# Designing a minibinder against an Actinomycetes carrier domain-containing protein

The target is a carrier domain-containing protein from Actinomycetes.

Target sequence: MTPTQARRAEVNDAVKRIVALESRLSLAPHEIPDAEPLNGDLLKVNSLGFLGMLVRLEDELDVTLPDDLFTGRTFHTVADLTGVVLLAVGEQS

Starting minibinder: LKEIIEELEEIYDKLFMANVLMGMAWIRGGGKDEELLSIINKSLSIEAKLYDLIQALKREYARMNS

Here is the predicted structure of the unmutated complex.
Amino acid sequence: MTPTQARRAEVNDAVKRIVALESRLSLAPHEIPDAEPLNGDLLKVNSLGFLGMLVRLEDELDVTLPDDLFTGRTFHTVADLTGVVLLAVGEQS
Amino acid sequence: LKEIIEELEEIYDKLFMANVLMGMAWIRGGGKDEELLSIINKSLSIEAKLYDLIQALKREYARMNS
Repeated sequence: MTPTQARRAEVNDAVKRIVALESRLSLAPHEIPDAEPLNGDLLKVNSLGFLGMLVRLEDELDVTLPDDLFTGRTFHTVADLTGVVLLAVGEQS
Repeated sequence: LKEIIEELEEIYDKLFMANVLMGMAWIRGGGKDEELLSIINKSLSIEAKLYDLIQALKREYARMNS
């Protein structure tokens, strides 16, 4: 396993944990599909919830998520959030 | 009606992200700008109403096609 592969898995796990926390679900991270809609019937994340997840991710991963990573993007799924976080982590690591 | 729903969903996505960006600016500015917070809260209310409107149109579309 490469360091990049391990970092990706770490980020994906953190995203799913924080998504479950923000949605107040009692699901394990592995129970949330990568394709699960963030603002769908299961997760029901609105913009305030998304912001809260970003703040938690910044704190947990010790990174800054610059505004320009979000401008012009749509975030429909858990995988979309993971991808943006990975970009930020890659720039700062 | 489907095309209308799709257009409104695009608007929702943009409003969603604008609200996230405003919230981030408010936090990074120290979280003391009460005027900006008032604007953000109004925008969050608009986001919630737009979401409800889109869901209502989706129910109507499904009814028309059942």

All structures and outcomes here are computed predictions, and none has been checked by experiment.

## Round 1

The binder takes four mutations: M to F at position 17, M to W at 24, L to F at 44 and E to F at 47. On its first helix, M17 rests against target F75, and M24 against target L51 and F70. On its second, L44 grazes target S47 and L48, while E47 hydrogen-bonds to the side chain and backbone of target S47.

The variant scores far below the starting design and cannot be placed reliably on the target. Crowding by the new rings and the loss of E47's hydrogen bonds are both plausible causes.

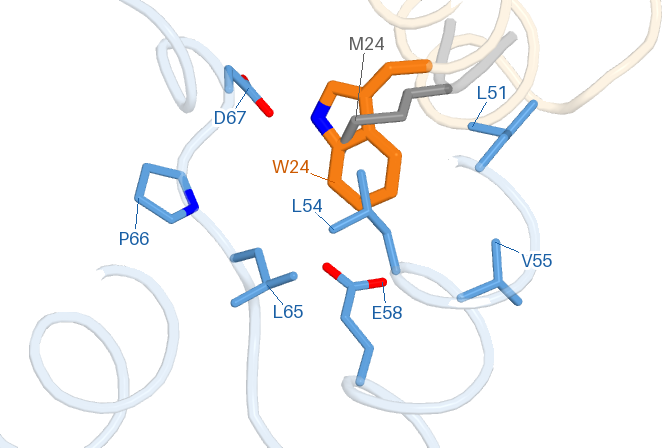
M to W at position 24 near target L51, E58 and D67, with the old side chain gray, the new one orange and target residues blue. The close-ups each come from a single predicted structure, whose polar contacts are dashed; a bond that most other predictions lack is treated as absent in the text.

## Round 2

The mutations are Y to Q at position 12, D to L at 13, E to A at 47 and Y to F at 51. Binder Y12 and Y51 both brush target N39, D13 lies against target T74, and E47 holds target S47.

This design also scores far below the start, with no dependable binding mode. Every substitution removes a hydroxyl or carboxylate, so lost polar interactions may be responsible, though no single one can be blamed.

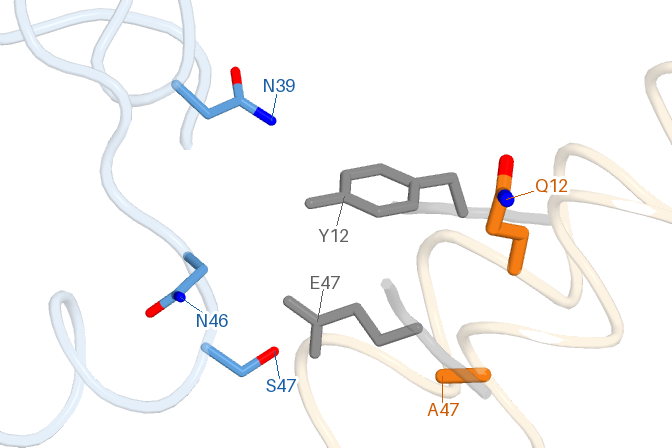
E to A at position 47 and Y to Q at 12, with target N39, N46 and S47.

## Round 3

Here L goes to K at position 21 and R to Y at 28. Binder L21 skims target D67, F70 and T71. R28 forms salt bridges with target E58 and D67 and hydrogen-bonds to the backbone of L65.

The pair scores below the start. Y28 keeps only a hydrogen bond to target E58, K21 makes little contact, and binder M24 slips off target L51. A neutral tyrosine is probably a poor substitute for arginine beside this acidic patch, although the lysine may contribute.

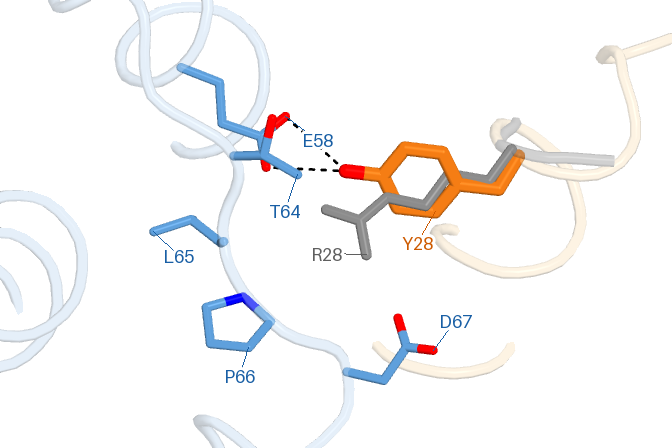
R to Y at position 28, with target E58, L65 and D67.

## Round 4

This round tries L to I at position 21 and I to A at 27. Binder L21 lies lightly by target D67, F70 and T71, and I27 leans on target L51.

Again the design scores below the start. I21 only grazes target T71 and A27 makes no lasting contact, although binder M17 picks up target F50. Alanine is likely too short to cover target L51, but the two effects cannot be separated.

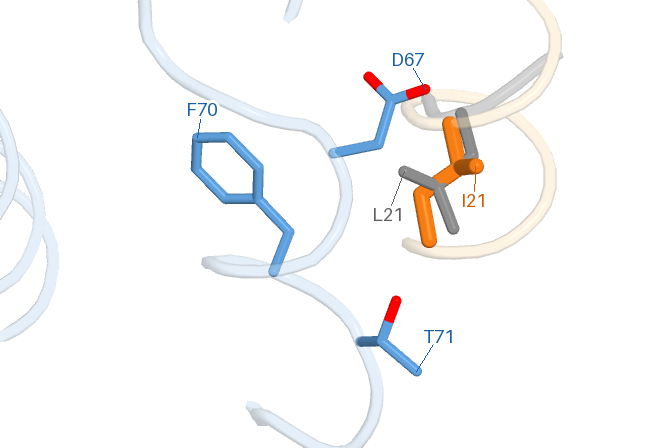
L to I at position 21, with target D67, F70 and T71.

## Round 5

The mutations are M to R at position 24 and Y to T at 51. Binder M24 sits against target L51 and F70, while Y51 just reaches target N39.

The variant scores above the start and becomes the running best, carrying both mutations forward. R24 still lies along target L51, but now forms salt bridges with E58 and D67 and a hydrogen bond to the L65 backbone. Binder R28 gives up target E58 and keeps D67, and T51 has no persistent partner. Arginine is the likelier source of the gain, since its aliphatic stem suits the leucine and its charged tip suits the acids beyond.

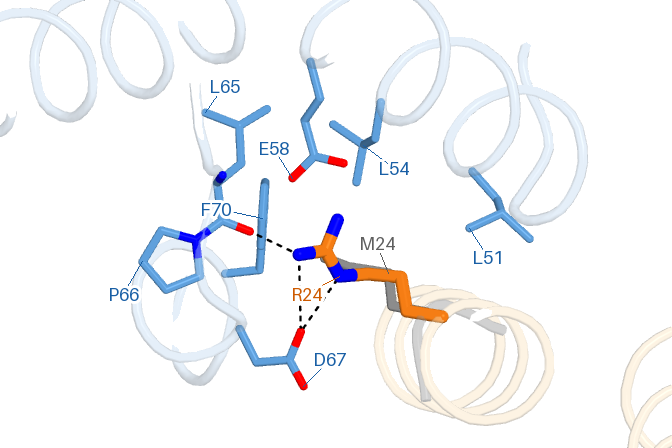
M to R at position 24, with target L51, E58, L65 and D67.

## Round 6

Next come D to H at position 13, F to T at 16, R to F at 24 and R to H at 28. Binder D13 touches target T74, and F16 covers target N46, S47 and F50. The two arginines pair with the target's acidic patch.

The result scores far below the running best. F24 spreads across target L51, L54, L65 and their neighbors, H28 hydrogen-bonds to target E58 and D67, and H13 to target N39. However, the salt bridges are gone and T16 reaches only target S47. The new contacts apparently cannot make up for the lost charges and the missing ring at 16.

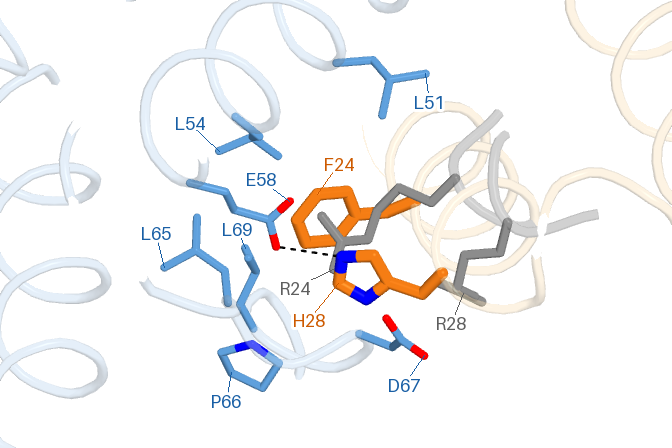
R to F at position 24 and R to H at 28, with target L51, L54, E58 and D67.

## Round 7

The binder receives Y to W at position 12, F to R at 16, G to H at 23 and R to D at 24. In the running best, Y12 hydrogen-bonds to target N39, F16 lies over target F50, G23 sits just off target L51, and R24 bridges target E58 and D67.

This variant scores far below the running best, and its placement is uncertain. Aspartate at 24 would face two like charges, and arginine at 16 would bring charge to an aromatic surface. Either could disrupt the interface.

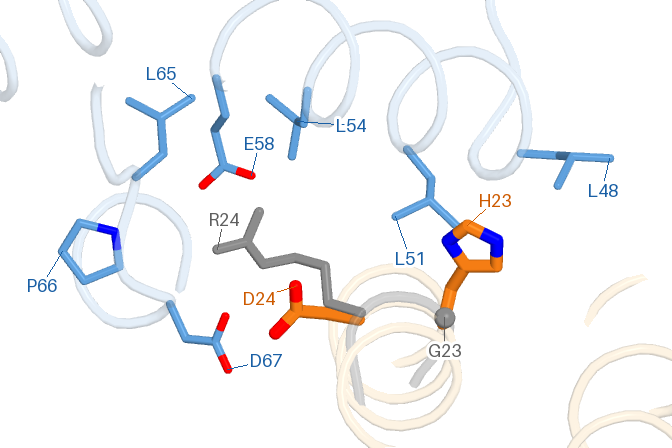
R to D at position 24 and G to H at 23, laid onto the earlier design's pose near target L51, E58 and D67.

## Round 8

Both mutations are on the second helix: L to A at position 44 and E to G at 47. Binder L44 grazes target S47 and L48, and E47 hydrogen-bonds to target S47.

Together they score far below the running best. A44 settles against target L48 and binder N19 meets target S47, but G47 makes no stable contact. The likely cost is the loss of glutamate's hydrogen bonds, perhaps compounded by glycine loosening the helix.

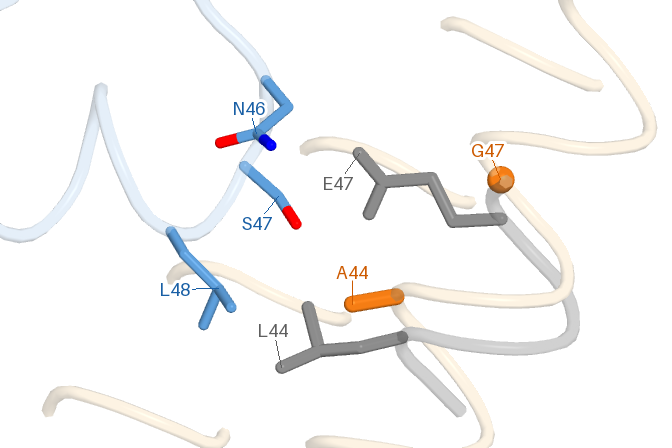
E to G at position 47 and L to A at 44, with target N46, S47 and L48.

## Round 9

The only mutation is Q to R at position 55, a second-helix site with no regular target partner.

It scores about level with the running best and is not kept. R55 finds no partner either, which probably explains why the added charge matters so little.

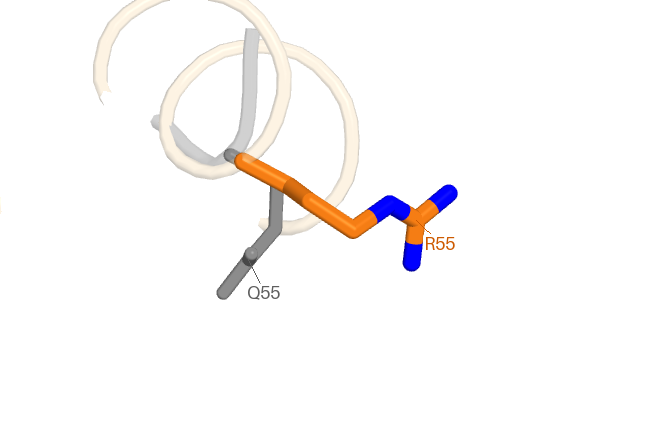
Q to R at position 55, with no target residue close enough to draw.

## Round 10

This round combines D to Y at position 13 with R to L at 24. Binder D13 rests on target T74, while R24 engages target L51, E58, D67 and the L65 backbone.

The combination scores below the running best. Y13 adds target H76, but L24 retains only target L51, and binder R28 resumes its salt bridge to target E58. This suggests that hydrophobic contact does only part of the job at 24, although the tyrosine could share the blame.

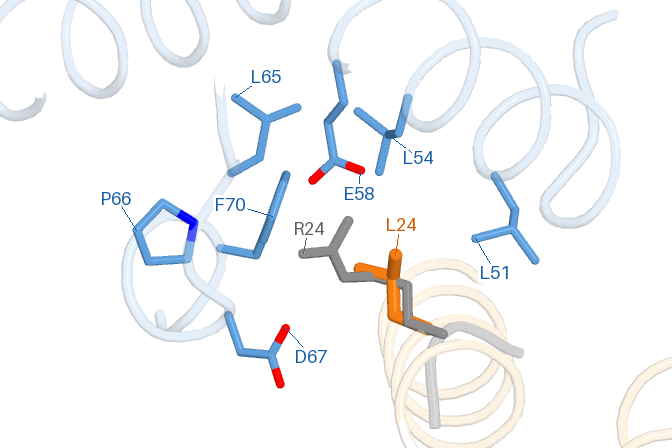
R to L at position 24, with target L51, E58, L65 and D67.

## Round 11

The mutations are D to Q at position 13, L to R at 44, T to Y at 51 and Q to R at 55. Binder D13 touches target T74, L44 is at the fringe of target S47 and L48, and neither T51 nor Q55 holds any contact.

This design scores above the running best and replaces it, with all four mutations retained. Q13 reaches target H76 as well as T74, and R44 lies against target L48. The restored Y51 meets target N39 and hydrogen-bonds to its backbone. R55 remains unpartnered and made little difference alone, so the gain probably comes from some mix of the other three.

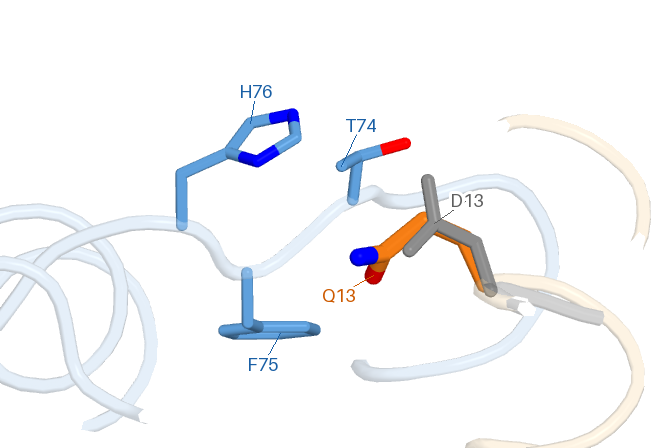
D to Q at position 13, with target T74, F75 and H76.

## Round 12

Now L goes to K at position 21 and I to M at 27. Binder L21 is resting on target D67, and I27 on target L51.

The variant scores far below the running best. M27 extends to target V55 while keeping L51, and binder R55 gains a salt bridge to target D41. K21 only skims target D67 and T71, forming no salt bridge despite the nearby acid. Losing the leucine's fit may outweigh the added contacts.

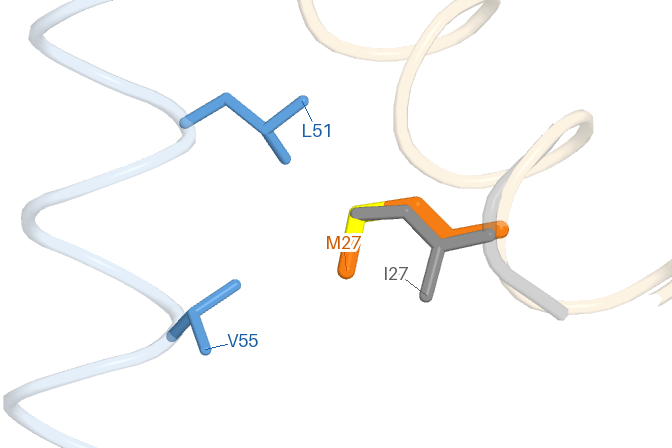
I to M at position 27, with target L51 and V55.

## Round 13

A single mutation, F to W at position 16, replaces the ring that covers target N46, S47 and F50.

Tryptophan scores above the running best and is carried forward. W16 keeps those partners, adds target N39 and F75, and hydrogen-bonds to the backbone of target V45. Its neighbors adjust: binder Y12 and Q13 engage target N39 as Y51 releases it, Q13 leaves target T74, and R24 gains target L54. The indole seems to fill this site more fully while offering an NH donor that phenylalanine lacks.

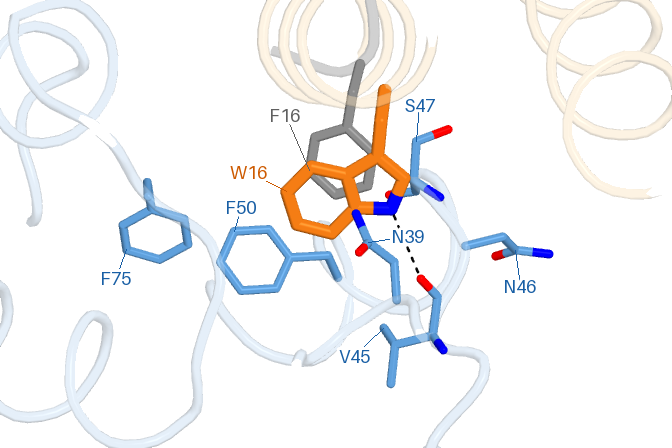
F to W at position 16, with target N39, V45, F50 and F75.

## Round 14

The binder takes Q to D at position 13, M to W at 17, L to K at 21 and R to Y at 44. Q13 hydrogen-bonds to target N39 and touches H76. M17 lies against target F70 and F75, L21 against target D67, and R44 against target L48.

The set scores far below the running best. D13 loses its partners, K21 shifts to target T71, and Y44 keeps target L48. W17 adds target F50, but binder W16 loses target F75, Y12 loses target N39 and R24 loses target L54. A second indole may crowd the first, though any of the mutations could contribute.

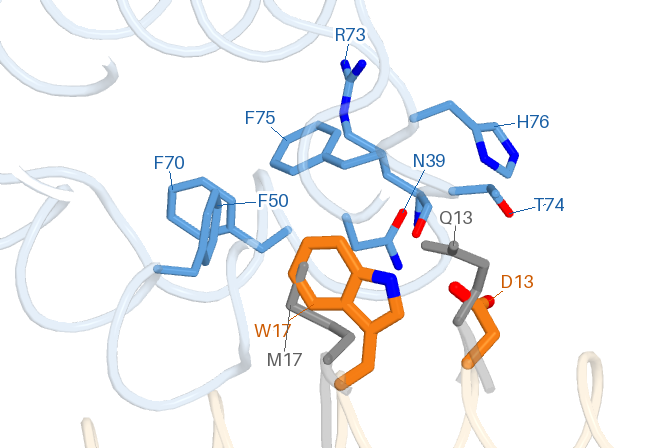
M to W at position 17 and Q to D at 13, with target N39, F50, F70, F75 and H76.

## Round 15

The mutations are L to Y at position 21, R to W at 24, I to V at 27 and E to K at 47. Binder L21 touches target D67, R24 bridges target E58 and D67, I27 covers target L51, and E47 holds target S47.

The design scores far below the running best and yields no trustworthy complex. It removes both the salt bridges at 24 and the hydrogen-bond acceptor at 47, which probably leaves too little to fix the binder's orientation.

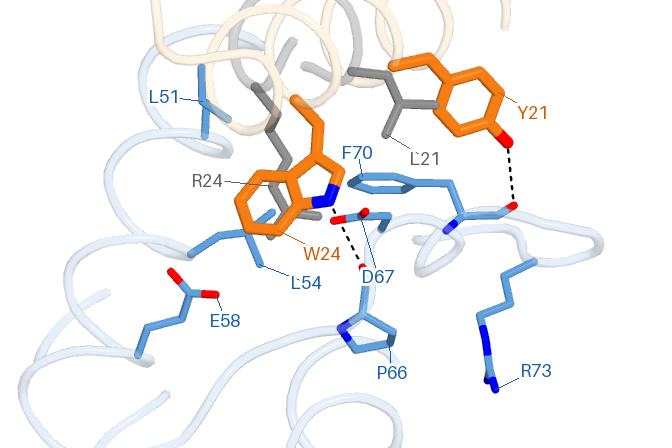
R to W at position 24 and L to Y at 21, with target L51, E58, D67 and F70.

## Round 16

L to K at position 21 now appears alone, replacing the binder leucine that rests on target D67.

By itself it scores far below the running best. K21 lies against target F70 without pairing with D67, and binder R24 trades target L54 for F70. An unpaired charge beside an aromatic ring is a plausible penalty, and the lysine may likewise have hurt in rounds 3, 12 and 14.

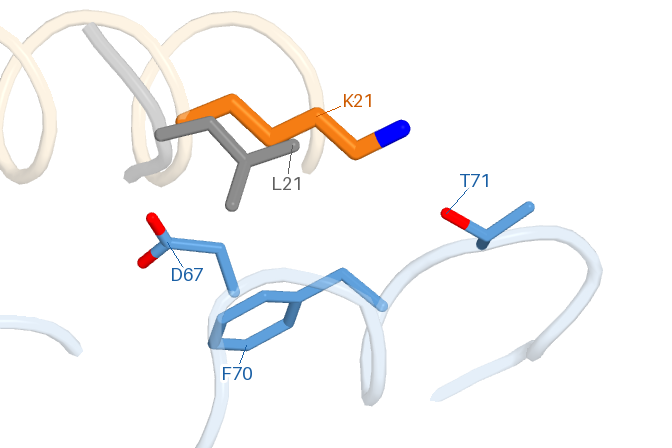
L to K at position 21, with target D67, F70 and T71.

## Round 17

The mutation is M to F at position 17, where the binder's methionine touches target F70 and F75.

Phenylalanine scores far below the running best. F17 keeps target F75 but loses F70. Elsewhere, binder R24 comes off target L54, and Y51 loses a hydrogen bond to the backbone of target G40. A flexible methionine probably fits here in a way that a rigid ring cannot without shifting the binder, consistent with rounds 1 and 14.

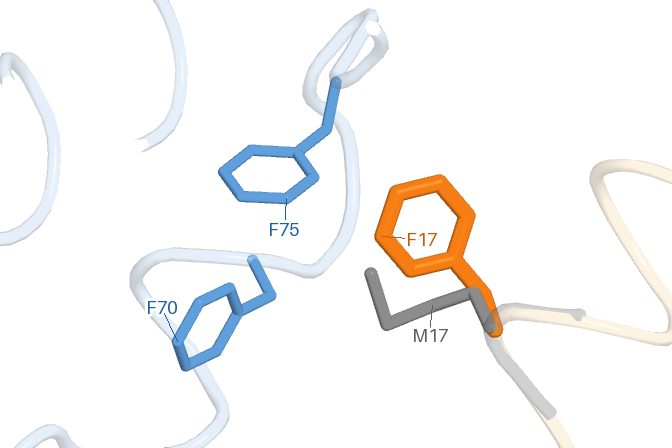
M to F at position 17, with target F70 and F75.

## Round 18

This round tests W to H at position 16. Binder W16 contacts target N39, N46, S47, F50 and F75 and hydrogen-bonds to the V45 backbone.

Histidine scores far below the running best, leaving no convincing placement. It can donate a hydrogen bond, but it is smaller and more polar than tryptophan. Since phenylalanine supports a complex without any donor, hydrophobic bulk seems to be the main requirement.

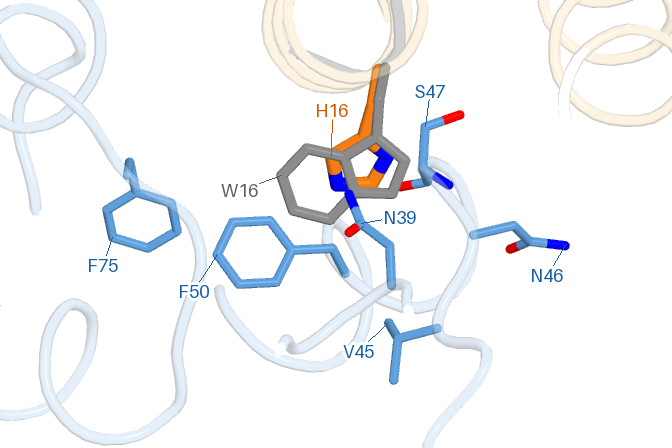
W to H at position 16, laid onto the earlier design's pose near target N39, V45, F50 and F75.

## What the target wants from a binder

The overall best is the round 13 design, which scores far above the start and has a confidently predicted interface. It differs from the start by Q13, W16, R24, R44 and R55.

Final minibinder: LKEIIEELEEIYQKLWMANVLMGRAWIRGGGKDEELLSIINKSRSIEAKLYDLIRALKREYARMNS

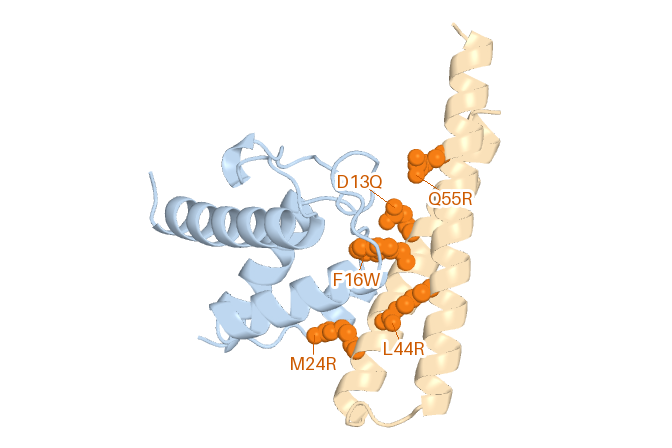
The whole final complex, with the target pale blue, the binder pale orange and side chains that differ from the start as orange spheres.

The predictions favor a first helix that covers the target's hydrophobic surface and meets its acidic edge with arginines. Single mutations give the firmest guidance: tryptophan at binder position 16 by target F50 and F75, flexible methionine at 17 against target F70 and F75, and leucine at 21 by target D67. Binder V20, never varied, lies between them on target S47 and F50.

Combined mutations suggest the rest. Arginine at 24 spans from target L51 and L54 to E58 and D67, supported by binder R28, while I27 also covers target L51. On the second helix, glutamate at 47 supplies hydrogen bonds to target S47, and every variant replacing it scores far below its parent. Binder Y12, Q13 and Y51 line the target loop at N39 and G40, and R44 meets target L48, though their individual value is unresolved. Position 55 appears to matter little.

The predictions argue against a small or polar residue at 16, an aromatic ring at 17, lysine at 21, and giving up R24 or E47. They also caution against simply adding contacts, since several variants reach new target residues and still score below the running best.